Side-chain swaps in a nanobody against a lactococcal helicase-related protein

The target is a helicase-related protein from Lactococcus lactis subsp. cremoris.

Target sequence: MKLNDFFYHAAFTVILWSFQCFFWKKTFYKKFIEQRKTGFPLLIFVAEIDFGQDFAKNLQEKFPKEKMAFVASTTKSKKTIVEAFRKKQVSILITTSILERGVTFSSIDVFVINSEHPNFTKSALIQMAGRVGRDSKRPTGLVSFFHSGKSLAMCQAQKEIKKMNRLGGF

Starting nanobody (both chains are numbered sequentially): QVQLQESGGGLVQPGGSLRLSCAASGFTFGDYFMSWVRQAPGEGREWVSSISQLGFLTYYADSVKGRFTIARDNVKNTLYLLMDSLKSDDTAVYYCARTRGFRKILSWGQGTQVTVSS

All structures are computed rather than measured, and the effect of each swap is inferred from how a prediction model rates the interface.

The first mutant, D31N, neutralizes a CDR1 aspartate that forms a salt bridge with target K67. Predicted affinity is lower than for the starting design, which remains the parent. No reliable binding mode emerges, possibly because this interface depends on the charge pair.

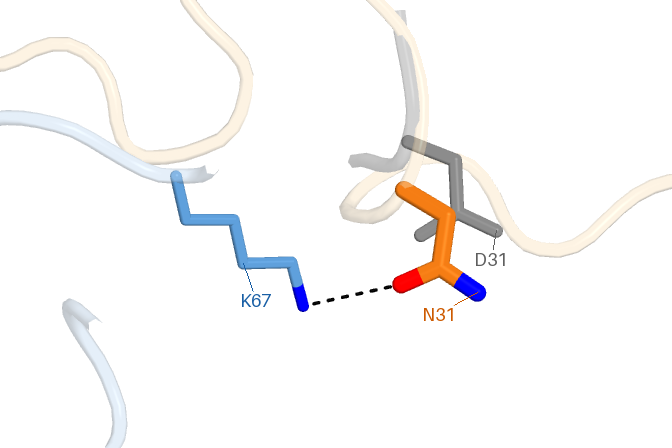
D31N near target K67, with the old side chain gray, the new one orange and the target blue. In every panel, a dashed line is a polar contact in that particular model; the description keeps to bonds found in a majority of the models.

F33Y/F56R/Y59W alters three binder aromatics: F33 rests on target Q60, F56 on target A69, I81, A84 and V90, and Y59 on target K57. The combination is predicted to be deleterious. Its placement is uncertain; a charged arginine in the nonpolar patch is a plausible cause, although that swap is not isolated.

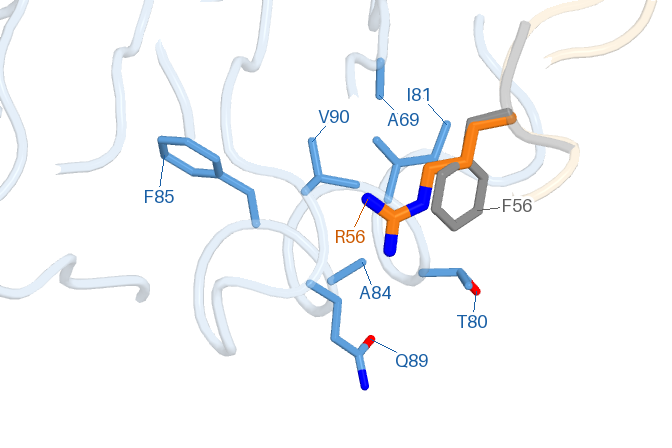
F56R overlaid on the parent's pose, with target A69, I81, A84 and V90.

G101I adds a branched side chain to a CDR3 glycine that grazes target P64. This mutant underperforms in silico. The complex is poorly defined, perhaps because the loop lacks room for isoleucine.

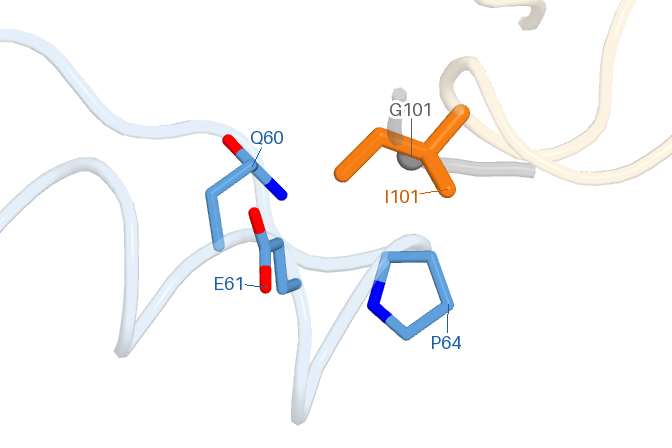
G101I beside target Q60, E61 and P64.

G101R puts a long, positive side chain at the same site near target P64. It is expected to reduce affinity and yields no dependable pose. Similar results from such different residues suggest that glycine's small size or backbone freedom matters.

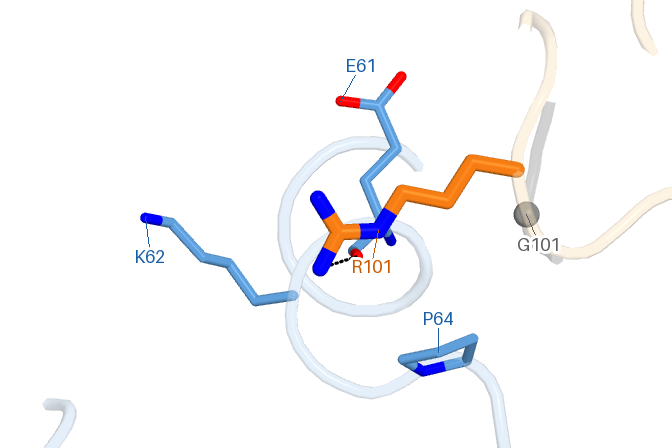
G101R beside target E61, K62 and P64.

F33I replaces the CDR1 ring lying against target Q60 with a smaller aliphatic group. Predicted affinity is much higher, and the mutant becomes the parent. I33 still packs against Q60, while binder Y59 gains a hydrogen bond to the target K57 backbone. Binder F102 now meets target Q60 and hydrogen-bonds through its own backbone to target E61. Less bulk at position 33 may let the neighboring loops settle against this helix.

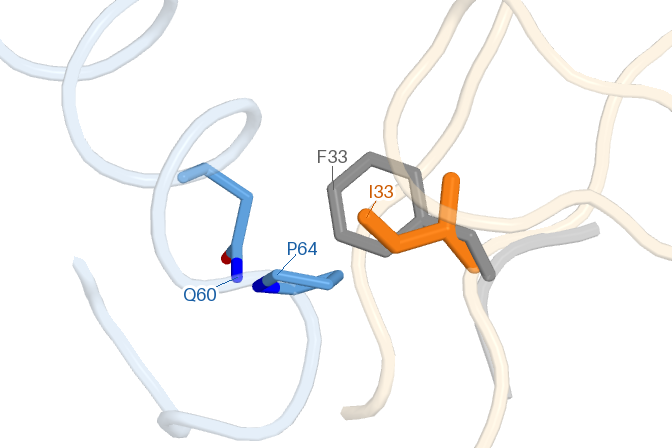
F33I with target Q60 and P64.

In G30E/F56Y/F102Y, the original G30 brushes target K67, F56 covers the nonpolar patch, and F102 contacts target K57, Q60 and E61. The set is expected to enhance affinity and is carried forward. Both tyrosines keep the contacts of the phenylalanines, and E30 remains marginal. Attraction between E30 and target K67 could contribute, but the contacts do not explain the gain.

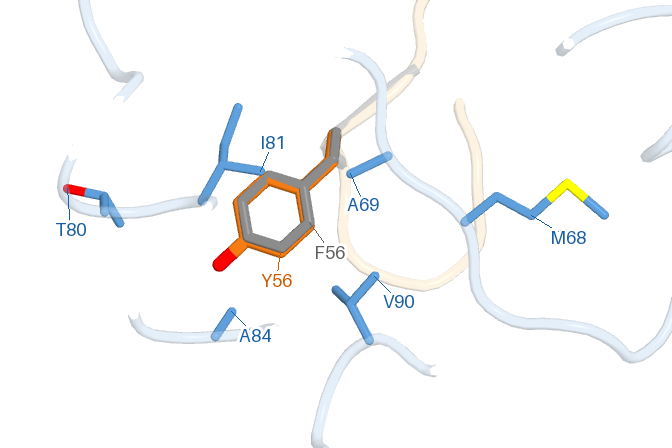
F56Y among target A69, I81, A84 and V90.

S52G/L57F/Y102F removes a serine lightly touching target Q60 and M68, enlarges a leucine seated on target A56, M68, A69 and F70, and restores phenylalanine against target K57 and Q60. The mutant is expected to be a much weaker binder and cannot be placed reliably. Because earlier parents accommodate F102, crowding at position 57 or a loosened CDR2 seems the likelier cause.

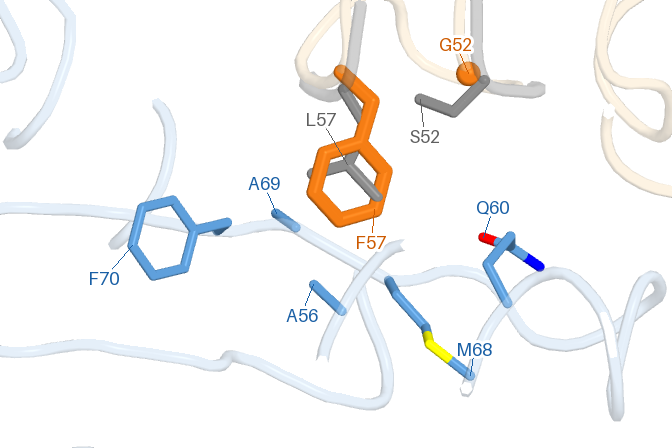
L57F and S52G with target A56, Q60, M68, A69 and F70.

E30S/I33P/Y102F combines the same reversion with swaps of the glutamate near target K67 and the isoleucine on target Q60. It underperforms by a wide margin in silico. F102 retains the tyrosine's contacts, but neither S30 nor P33 steadily engages the target. Binder Q53 also loses its hydrogen bond to the target E66 backbone and its packing against target K67. Proline may distort CDR1 and disturb the adjacent CDR2.

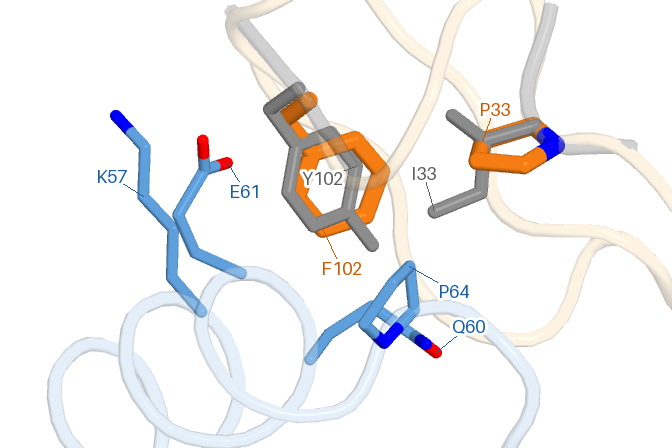
Y102F and I33P with target K57, Q60, E61 and P64.

I33Y/Y59W/G101Q enlarges three binder residues. I33 lies on target Q60, Y59 hydrogen-bonds to the backbone of target Q53 and K57, and G101 skims target Q60, E61 and P64. Predicted affinity is far lower, with no settled binding mode. Each swap adds bulk where earlier mutants hint at limited space, so any could be responsible.

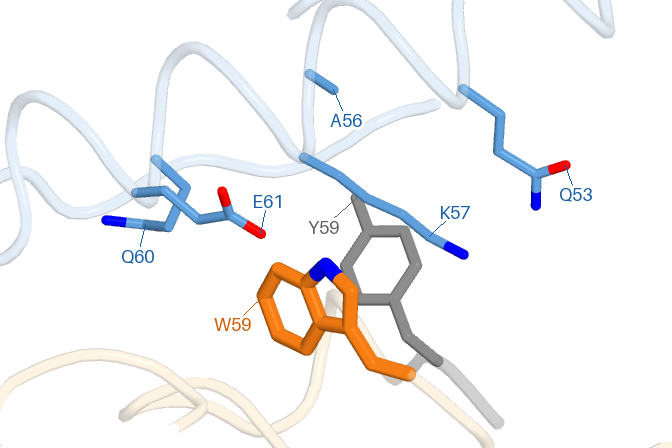
Y59W beside target Q53, A56 and K57.

S52A/L54I/R103G changes the serine near target Q60 and M68, a leucine against target K67 and an arginine against target E61. It is predicted to be strongly deleterious. The model finds no convincing complex. Losing a positive side chain beside E61 could be costly, as could reshaping CDR2.

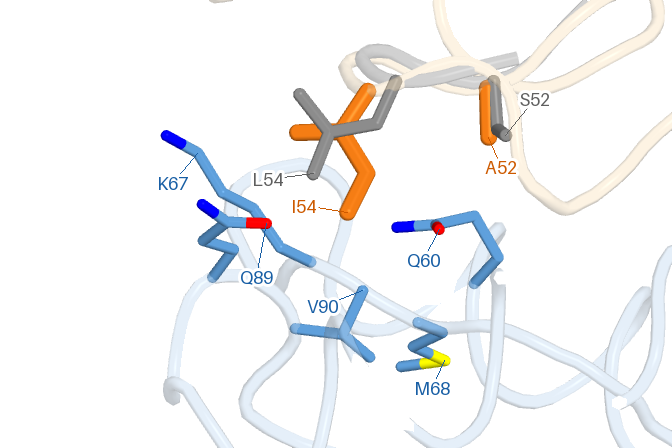
L54I and S52A with target Q60, K67 and M68.

I33N/Y102F/K104R affects the isoleucine on target Q60, the tyrosine on target K57 and Q60, and a CDR3 lysine with no persistent contact. The mutant outperforms the parent in silico and replaces it. N33 only grazes Q60, F102 keeps the ring's contacts, and R104 just reaches target E61. The salt bridge from binder D31 to target K67 disappears, so it seems dispensable in this background. These contacts offer no clear explanation, and no single swap can take the credit.

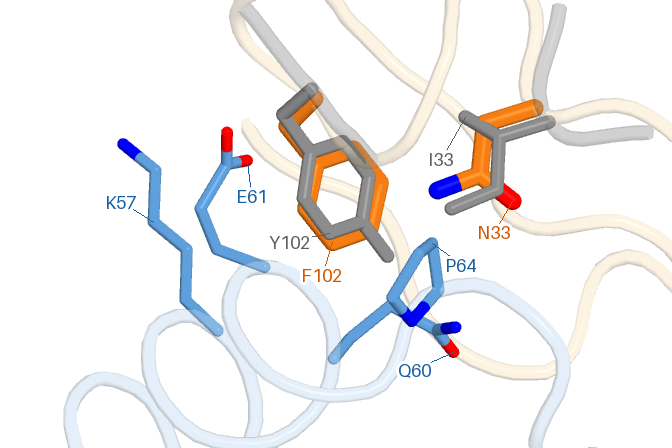
Y102F and I33N with target K57, Q60, E61 and P64.

L57S/Y59E/R100F replaces the leucine on target A56, M68, A69 and F70, the tyrosine bonded to target Q53 and K57, and an arginine resting on target P64. A much weaker binder is expected. Its pose is unresolved, plausibly because serine and glutamate remove much of the packing surface of CDR2.

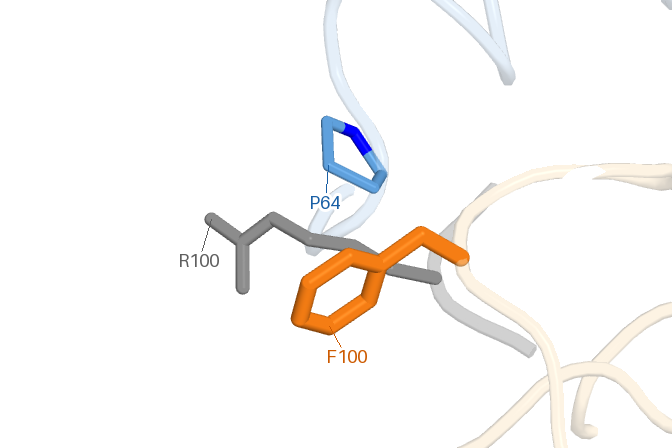
R100F overlaid on the parent's pose, with target P64.

L54T/L57V/Y59R shortens the leucines on target K67 and the adjoining M68 to F70 stretch, and exchanges the tyrosine on target Q53 and K57. Predicted affinity is far lower. No trustworthy pose results. The shorter, beta-branched residues may fail to reach the target strand, though losing the tyrosine could suffice.

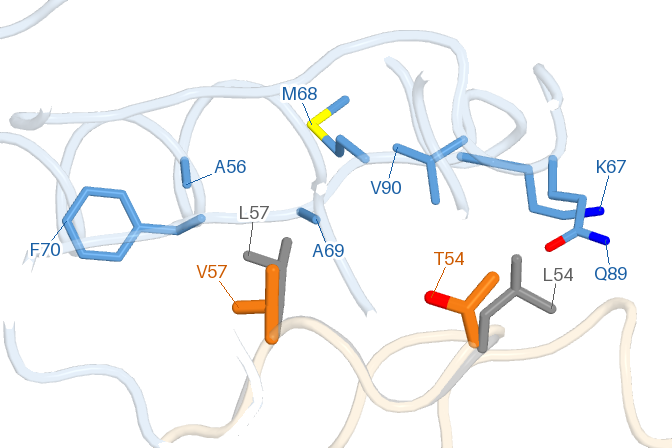
L57V and L54T overlaid on the parent's pose, with target A56, K67, M68, A69 and F70.

Y59F/R100K/R103K makes conservative swaps at the same tyrosine and at the arginines on target P64 and E61. Together they are expected to reduce affinity. Both lysines preserve the arginines' contacts, and binder L57 gains contact with target Q60. F59 still lies against target K57 but loses its backbone hydrogen bonds and its packing with target Q53, which points to the missing hydroxyl as a likely cost.

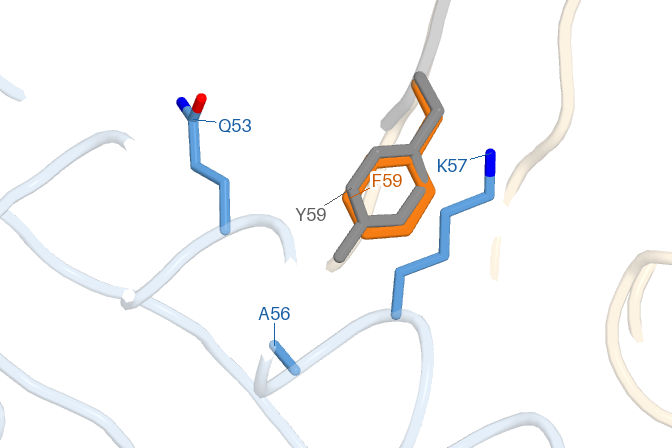
Y59F with target Q53, A56 and K57.

Q53N/T58K/R104K shortens binder Q53, which hydrogen-bonds to the backbone of target P64 and E66 and leans on target K67. Binder T58 has no stable contact, and R104 is barely within reach of target E61. The mutant underperforms in silico. N53 only skims the target loop, neither lysine engages steadily, and binder Y56 loses contact with target A84. Asparagine appears too short to maintain the hydrogen bonds.

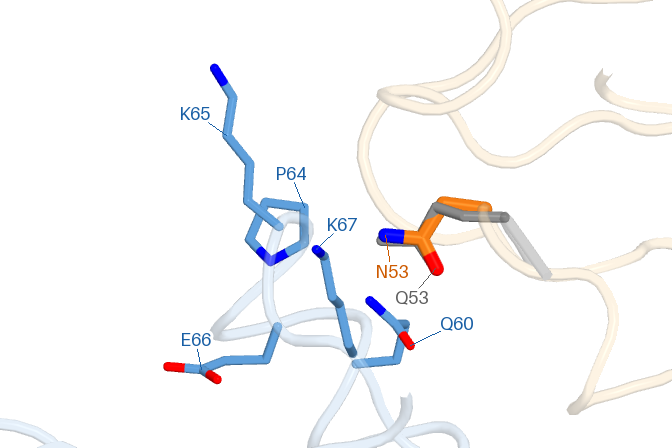
Q53N beside target P64, K65, E66 and K67.

E30W/Q53D/R104N changes that same loop-binding glutamine along with the peripheral residues near target K67 and E61. The swaps are predicted to be highly deleterious. W30 and N104 remain marginal, while D53 forms a salt bridge with target K67. The new charge pair apparently does not compensate for the lost backbone hydrogen bonds, although the other swaps may contribute.

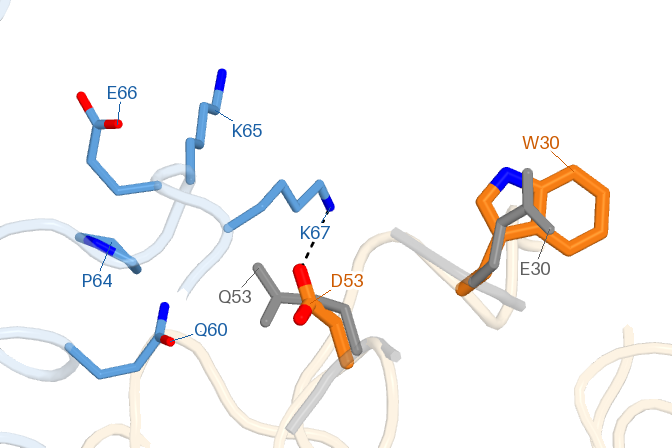
Q53D and E30W with target P64, E66 and K67.

Y59R alone replaces the tyrosine that packs against target Q53 and K57 and bonds to their backbone. It is expected to reduce affinity sharply, and the binding mode becomes uncertain. A flexible arginine probably cannot mimic the ring and hydroxyl, and its charge may be unwelcome beside target K57.

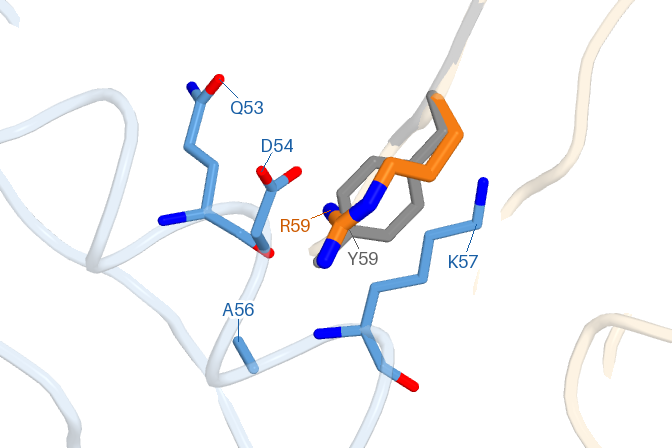
Y59R overlaid on the parent's pose, with target Q53, D54, A56 and K57.

The best design is the I33N/Y102F/K104R mutant, which differs from the start by G30E/F33N/F56Y/K104R. Its predicted affinity is much higher than that of the starting nanobody, and its interface is modelled with moderate confidence.

Final sequence: QVQLQESGGGLVQPGGSLRLSCAASGFTFEDYNMSWVRQAPGEGREWVSSISQLGYLTYYADSVKGRFTIARDNVKNTLYLLMDSLKSDDTAVYYCARTRGFRRILSWGQGTQVTVSS

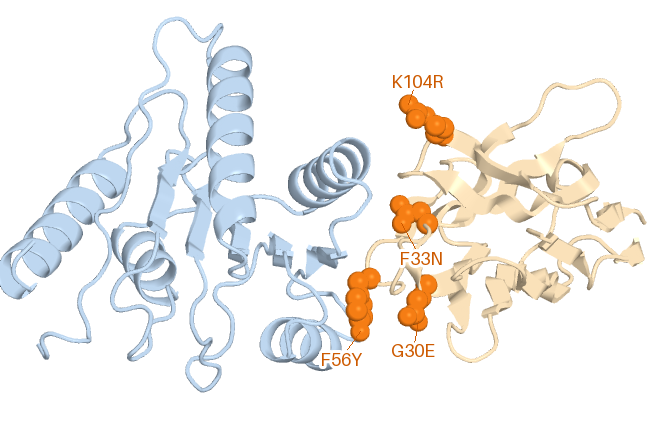
The final complex, with the target pale blue, the binder pale orange and side chains that differ from the start as orange spheres.

The predictions favor an interface carried by CDR2 and CDR3. In CDR2, they prefer a glutamine at 53 to reach the backbone of target P64 and E66, and phenylalanine or tyrosine at 56 over target A69, I81, A84 and V90. Leucines at 54 and 57 cover the target strand from K67 to F70, and tyrosine at 59 offers both ring and hydroxyl to target Q53 and K57. In CDR3, the favored designs keep arginines at 100 and 103 against target P64 and E61, glycine at 101, and phenylalanine or tyrosine at 102 against target K57 and Q60.

The clearest predicted gain comes from replacing the ring at binder position 33 with isoleucine, and asparagine also suits that site in combination. Single swaps argue against large side chains at 101, arginine at 59 and, in the starting background, asparagine at 31. Combined swaps argue more tentatively against proline or tyrosine at 33, shorter residues at 53, a charge at 56, and anything larger or smaller than leucine at 57.